The binder covers a largely hydrophobic surface of an S24 family peptidase from Vibrio, made up of a short helix, several strands and nearby loops. The binder is a nanobody, numbered sequentially along its chain.

Target sequence: SAGGGFINEDGESIMVSSHFLPLLNSVRVETLIALRVHGDSMEPAISDEGIVFIDTADKKIIDGKVYVYKQADVLRVKRLEYSVNGLVIKSFNDRYSDERISKKDFDDFCVIGRVIYSINKL

Starting nanobody: QVQLQESGGGSVQPGGSLTLSCAASGYTDSINMMGWFRQAPGKENEGVAAINTNTGSTTYADSVKGRFTISRDNAKDTVYLRMNSLKPEDTAIYYCASLAVDWSRIIINDYWGQGTQVTVSS

The two are predicted to dock like this:
């Protein structure tokens, strides 16, 4: 039910409790997940121990947008953009160097979805 | 637990103004966002405006940009929605909502008010 705020009140999963995110990004609640971030490579925009909200229906890479992806069974959050020979993986924290994925390595690379919002731990 | 209480709804003529308020109580330190949703008869619930309670950053639905303003009184855990240039299509039940984070268990909960009616008609 949409009409009283009761559908999310009782400790439902993160996906159900994220009605604000459809407001901001035209995202279906059913495809929205949240994950905790570890590490400082995306600071200051996304803090260590913060939470990112991911639209799992949105897997098309648009240059400069932030994505969660799986590579060799590890989930990571980074900015992605296309290059001539593959992808460039970028951090917000400029102490971290760009990484490159060639087309040969795409078999071990899978976009989970685009980050549409984040909550930083204070 | 977070409790939300809306006020300020009522009837106005087209072109008129109303200000809604939403007072939060309970574990309000856990709140990361507050915002307003609305549901018109026969329509899906839609987001109207949201404010990040830590940064003050605001977001608006396209249909209300330039006409509605969300603001917050940090001292009172209260958000306001100033609605100007009201149109018949703004007629709806308006719900206050909050997004709260339990950092110890990484649980994200929405809390909802009971709603307040806004009617725009001559």
């Amino acid at each position: 039910s949409a009409g009283g705020g009761f559908i999310n009140e009782d400790g439902e999963s993160i996906m159900v409790s994220s009605h604000f995110l459809p407001l901001l990004n035209s995202v279906r609640v059913e495809t929205l997940i949240a994950l905790r971030v570890h590490g400082d490579s995306m600071e200051p925009a996304i803090s260590d121990e913060g939470i990112v909200f991911i639209d799992t229906a949105d897997k098309k890479i648009i240059d400069g947008k932030v994505y969660v992806y799986k590579q060799a069974d590890v989930l990571r959050v980074k900015r992605l953009e296309y290059s001539v020979n593959g992808l460039v993986i970028k951090s917000f924290n400029d102490r971290y160097s760009d990484e490159r994925i060639s087309k040969k390595d795409f078999d071990d690379f899978c976009v989970i979805g685009r980050v549409i919002y984040s909550i930083n731990k204070l | 637990q977070v409790q939300l209480q809306e006020s300020g709804g009522g009837s106005v003529q087209p072109g008129g103004s109303l200000t809604l308020s939403c007072a939060a109580s309970g574990y309000t330190d856990s709140i990361n966002m507050m915002g307003w949703f609305r549901q018109a008869p026969g329509k899906e619930n839609e987001g109207v405006a949201a404010i990040n309670t830590n940064t003050g950053s605001t977001t608006y639905a396209d249909s209300v940009k330039g006409r509605f303003t969300i603001s917050r009184d940090n001292a009172k855990d209260t958000v306001y929605l100033r609605m100007n240039s009201l149109k018949p299509e703004d007629t709806a039940i308006y719900y206050c909502a909050s997004l709260a984070v339990d950092w110890s268990r990484i649980i994200i909960n929405d809390y909802w008010g009971q709603g307040t009616q806004v009617t725009v008609s001559s």

All structures and binding effects here come from computation, not laboratory measurement. Each mutant is built on the incumbent, the best design so far, and compared with it. Mutations are always in the binder.

Problem. Where does the N54I, L99I mutant stand relative to the starting design?

Solution. Far behind in predicted binding, with no reliable pose. In the incumbent, N54 in CDR2 rests on target L122, and L99 in CDR3 on the target's helix residue F20. Isoleucine branches closer to the backbone than leucine and may fit F20 poorly, but either mutation could be responsible.

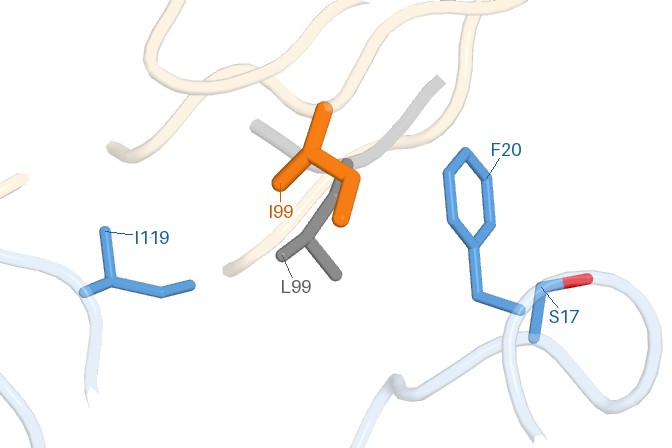
L99I near target S17, F20 and I119, with the old side chain gray, the new one orange and target residues blue. These views use one predicted model apiece and draw its polar contacts as dashes; the text follows the consensus of the predictions, so the two can differ.

Problem. Is binding impaired, preserved or enhanced by S98W, W103E and D110S?

Solution. Severely impaired, the prediction says, and the mutant finds no dependable pose. All three lie in CDR3. W103 covers target I51, I119, N120 and K121, a stretch that a small, charged glutamate seems ill suited to fill. Serine may not sustain D110's hydrogen bond to the target's H19 backbone, and tryptophan adds bulk where S98 only grazes target F20.

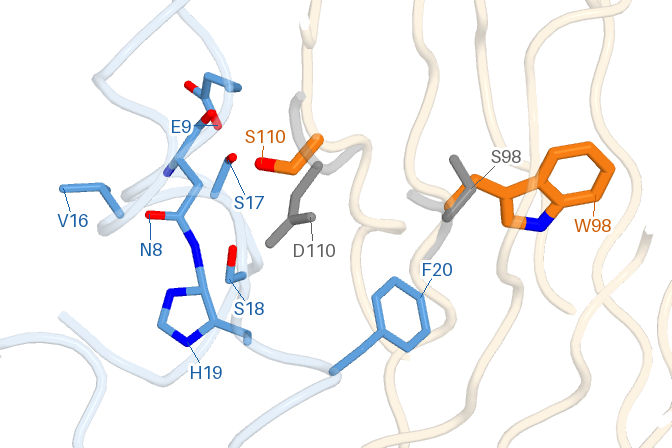
D110S and S98W, laid onto the earlier pose, near target S17, H19 and F20.

Problem. Categorise I106E with N109G: affinity-enhancing, affinity-reducing or affinity-neutral.

Solution. About neutral in predicted affinity, so neither CDR3 mutation is kept. E106 forms a salt bridge with target R36, where isoleucine simply lay against it, and G109 loses a faint touch on target S17. Binder M33, T59 and W103 gain contacts with target L24, L23 and R36, respectively. The cost of stripping water from the charges may offset these gains.

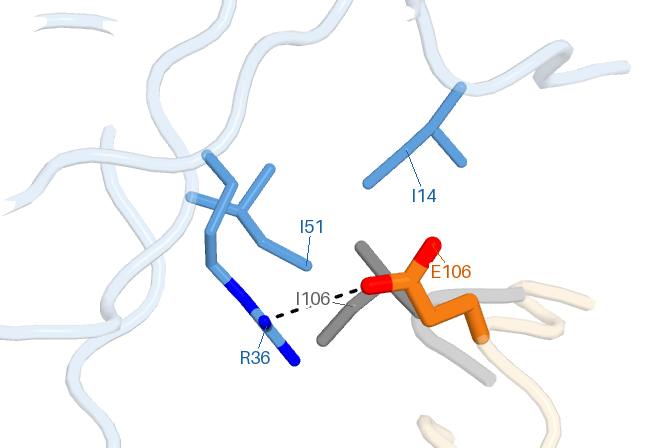
I106E near target I14, R36 and I51.

Problem. Do L99V, V101I and I106V make a weaker or a stronger binder?

Solution. A much weaker one is predicted, with no trustworthy pose. In the incumbent, these CDR3 positions meet target F20, I119 and R36, respectively. All stay hydrophobic, so shape may be the trouble. Position 99 has now lost its leucine in two poor mutants, though never alone.

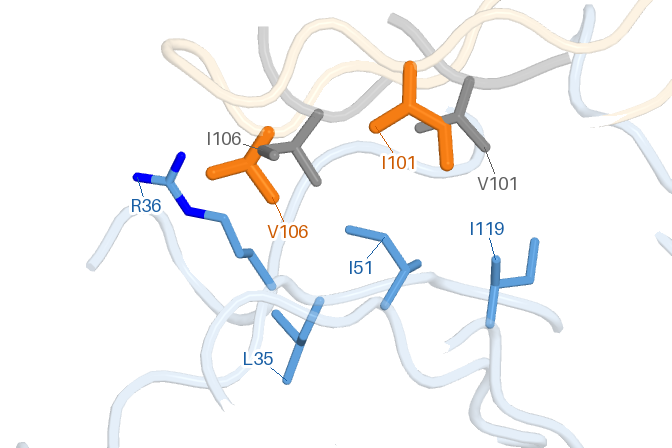
I106V and V101I near target R36, I51 and I119.

Problem. What are T59L and D110H likely to do to binding?

Solution. Likely diminish it greatly, as no convincing pose emerges. T59 in CDR2 sits against target L24, where leucine looks chemically reasonable. Histidine, however, lacks the carboxylate with which D110 probably accepts its hydrogen bond from the target's H19 backbone.

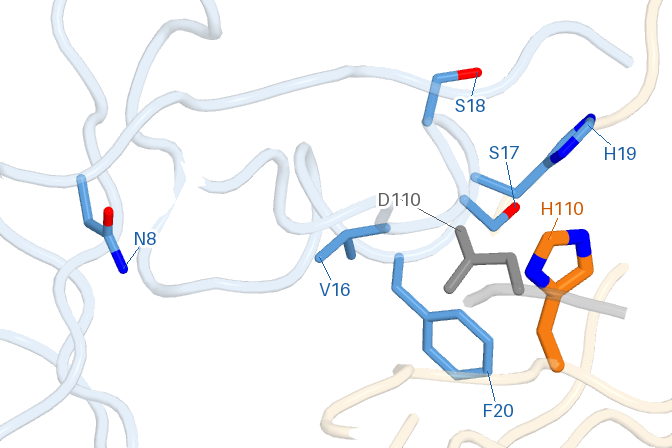
D110H near target S18, H19 and F20.

Problem. Where does the G35R, N54R, T59S mutant stand against the incumbent?

Solution. Far behind in predicted binding, and its placement is uncertain. G35 in CDR1 lies just within reach of target F20, so a long, charged arginine could crowd that ring. N54R puts another charge by target L122, and T59S removes a methyl group near target L24.

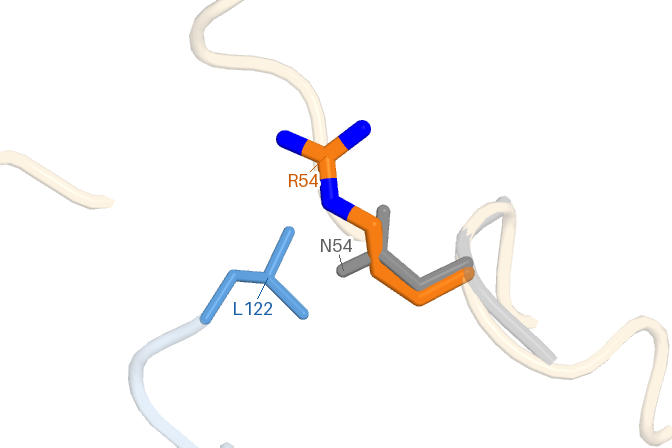
N54R, laid onto the earlier pose, near target L122.

Problem. Is binding impaired, preserved or enhanced by S98N, V101R and D110F?

Solution. Heavily impaired in the model, with no reliable pose. Arginine brings a charge to where V101 meets the target's hydrophobic I119, and phenylalanine's ring cannot replace D110's hydrogen bond. Either could explain the loss, as could the larger residue at 98, beside target F20.

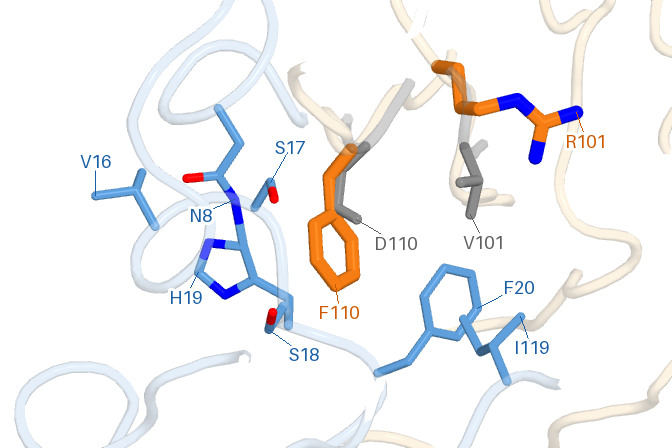
D110F and V101R, laid onto the earlier pose, near target H19, F20 and I119.

Problem. Categorise G35S with D110L by its effect on affinity.

Solution. Strongly affinity-reducing, as computed, and the complex cannot be placed with confidence. Leucine resembles aspartate in shape, but its side chain cannot bond to the target's H19 backbone. Even a small serine at 35 may also intrude on target F20.

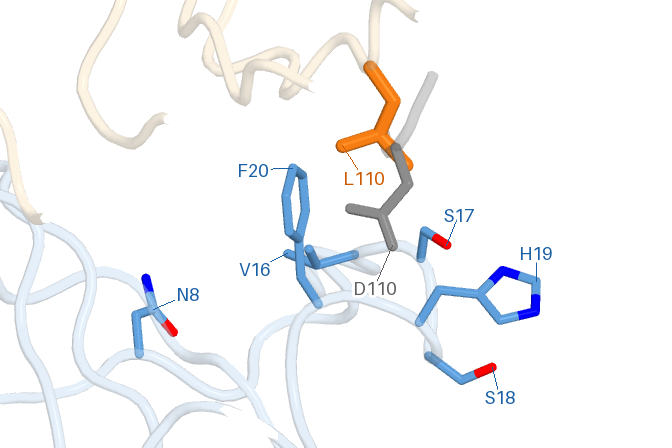
D110L near target S18, H19 and F20.

Problem. Do M33L and I108V make a weaker or a stronger binder?

Solution. A stronger one is predicted, and it becomes the incumbent. In CDR1, L33 keeps methionine's contact with target Y117 and adds F20, plausibly bridging the two aromatic rings. In CDR3, V108 retains target I14 and F53 but gives up I51 and a backbone hydrogen bond to S17. The contacts point toward L33 as the source of the gain, though neither mutation is tested alone.

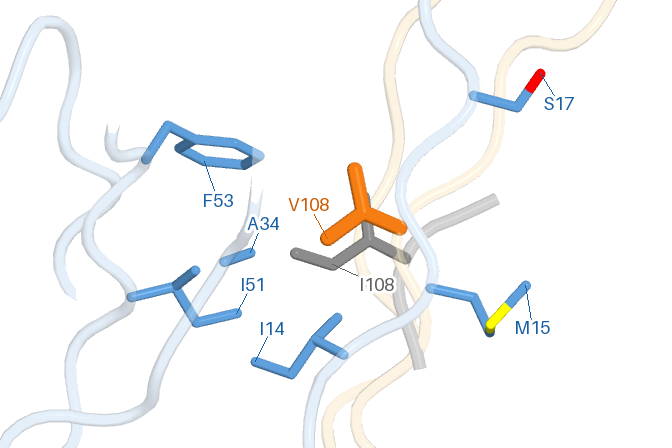
I108V near target I14, S17, I51 and F53.

Problem. What are M34L, G35Y and T59I likely to do to binding?

Solution. Likely weaken it sharply, and no dependable pose is found. Binder M34 and G35 only brush target F20, and tyrosine may take the space that this ring needs. T59I also exchanges a hydroxyl for hydrocarbon near target L24.

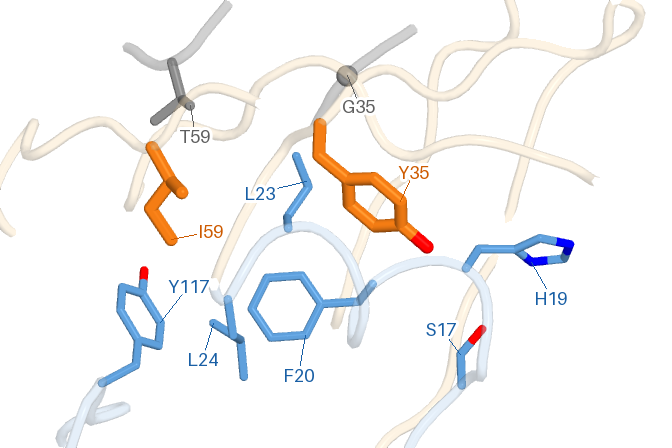
T59I and G35Y near target F20, L23 and L24.

Problem. Where does the N52V, T59L, V108W mutant stand against the incumbent?

Solution. Far behind in predicted binding, without a credible pose. Valine cannot make the hydrogen bond from N52 in CDR2 to target Y117. Tryptophan may be too large for V108's place against target I14 and F53, and leucine at 59 again has an unknown share.

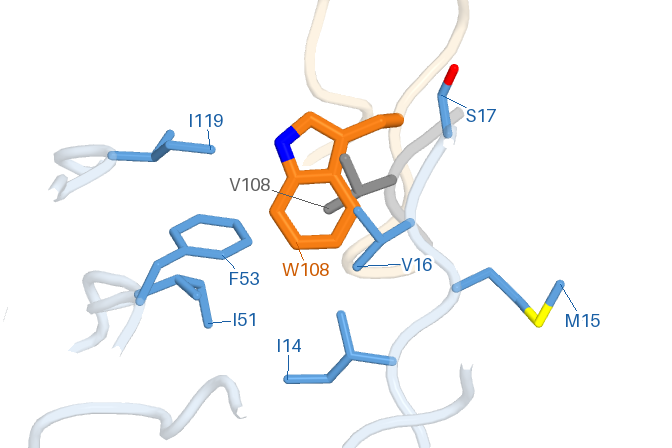
V108W near target I14, I51 and F53.

Problem. Is binding impaired, preserved or enhanced by G35S, N54L and D110Y?

Solution. Badly impaired, by prediction, with the pose unresolved. In this incumbent, D110 hydrogen-bonds to both target S18 and the H19 backbone, an arrangement that bulky tyrosine is unlikely to reproduce. Serine again fills space beside target F20, while N54 has only a marginal contact with target L122 to lose.

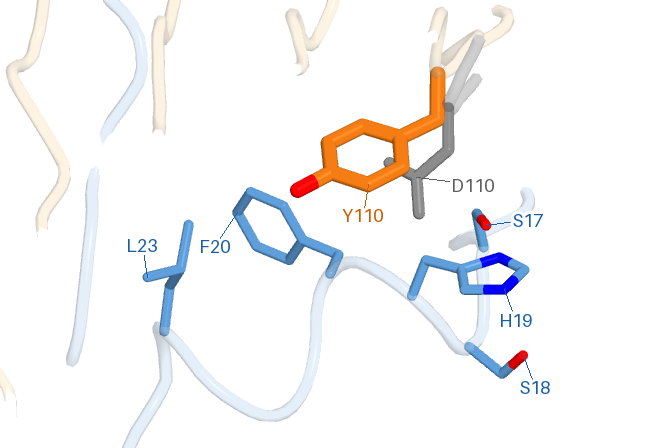
D110Y near target S18, H19 and F20.

Problem. Categorise N32Q, V101I and I106G by their joint effect on affinity.

Solution. Affinity-enhancing in the prediction, so all three pass into the new incumbent. Q32 in CDR1 stays on target I119 but loses a hydrogen bond to Y117. The larger I101 reaches target I51 as well as I119. G106 trades side-chain contacts with target I14 and R36 for a backbone-to-backbone hydrogen bond with M15, perhaps because glycine lets the loop settle closer.

Elsewhere, binder F37 and N45 gain target L23, and A50 gains L24. Binder F37 leaves target H19, T59 leaves L24, and N52 loses its bond to Y117. No single mutation can claim the improvement, but V101I's presence suggests that it was not the sole trouble in its earlier, poor combination.

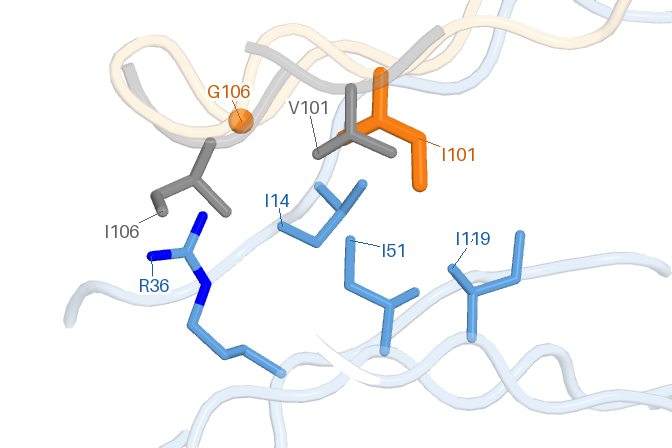
I106G and V101I near target I14, R36, I51 and I119.

Problem. Do S98R and I101Y make a weaker or a stronger binder?

Solution. A far weaker one is expected, with no reliable pose. I101 fits against target I51 and I119, where a long, rigid tyrosine may not. Arginine adds bulk and charge where S98 skims target F20.

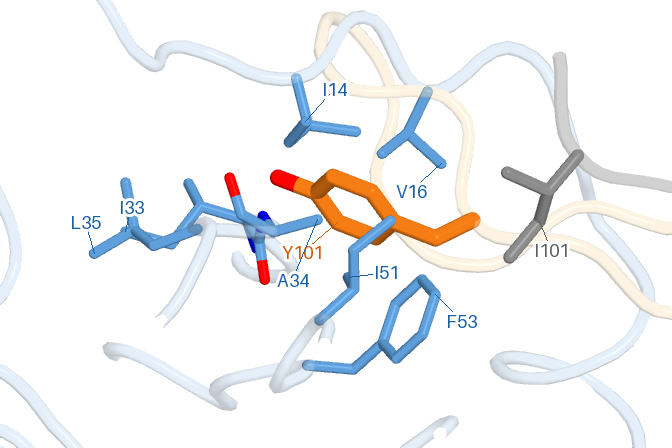
I101Y, laid onto the earlier pose, near target I14, I51 and F53.

Problem. What are N52Y, I101L and I107T likely to do to binding?

Solution. Likely reduce it greatly, and the pose is uncertain. Leucine keeps I101's size but changes its branching against target I51 and I119. Binder N52 and I107 make only slight contact with target Y117 and M15, respectively, so the contacts do not readily explain so large a drop.

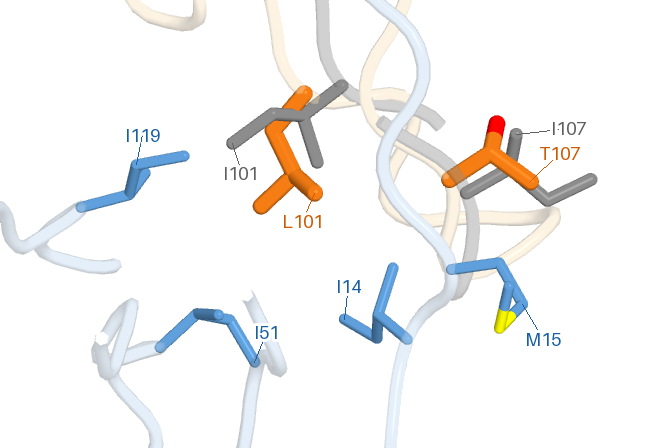
I101L and I107T near target M15, I51 and I119.

Problem. Where does the G35D, N54I, N109D mutant stand against the incumbent?

Solution. Far behind in predicted binding, with no convincing pose. Aspartate at 35 would set a charge beside target F20, fitting the inference that this spot needs to stay open. N54I alters a contact with target L122, and N109D adds a charge close to target S17 and S18.

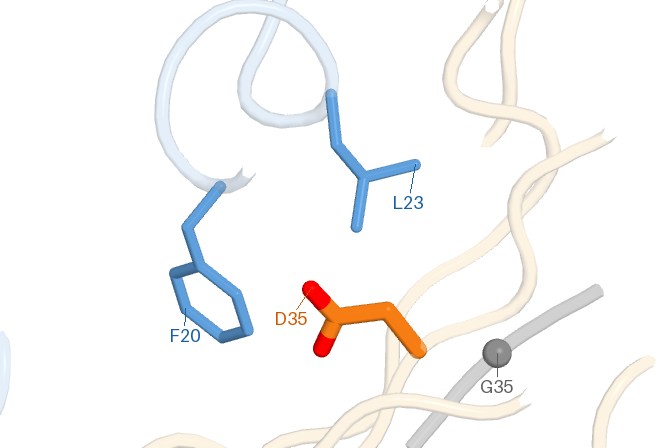
G35D near target F20 and L23.

The best design overall carries N32Q, M33L, V101I, I106G and I108V. Its predicted binding is far better than the start's, and its interface is modelled with moderate confidence.

Final nanobody: QVQLQESGGGSVQPGGSLTLSCAASGYTDSIQLMGWFRQAPGKENEGVAAINTNTGSTTYADSVKGRFTISRDNAKDTVYLRMNSLKPEDTAIYYCASLAIDWSRGIVNDYWGQGTQVTVSS

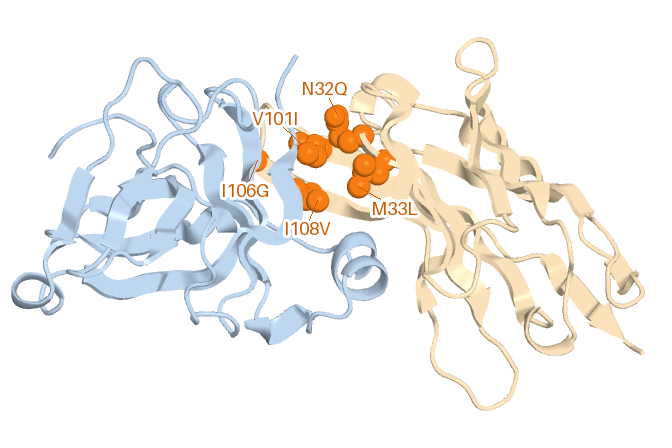
The whole final complex, with the target pale blue, the binder pale orange and side chains that differ from the start as orange spheres.

The predictions favor a hydrophobic cradle for the target's helix. Binder L33, F37, A50, A97 and L99 surround target F20, while framework F37, N45 and W112 meet L23. On the target's strands, they favor a compact, branched I101 against I51 and I119, a broad W103 alongside, and a modest V108 against F53. The favored polar contacts are backbone bonds from binder G106 and V108 to target M15, with V108 also bonding to S17, and bonds from a short, acidic D110 to target S18 and the H19 and F20 backbone.

The predictions disfavor replacing D110 or G35, enlarging S98, and putting charged or aromatic side chains at 101. Mutants altering N52, N54, T59, L99 or W103 also fare poorly, and a salt bridge to target R36 comes with no net gain. Because every mutant combines mutations, these are patterns across designs, and the effect of any one residue remains an inference.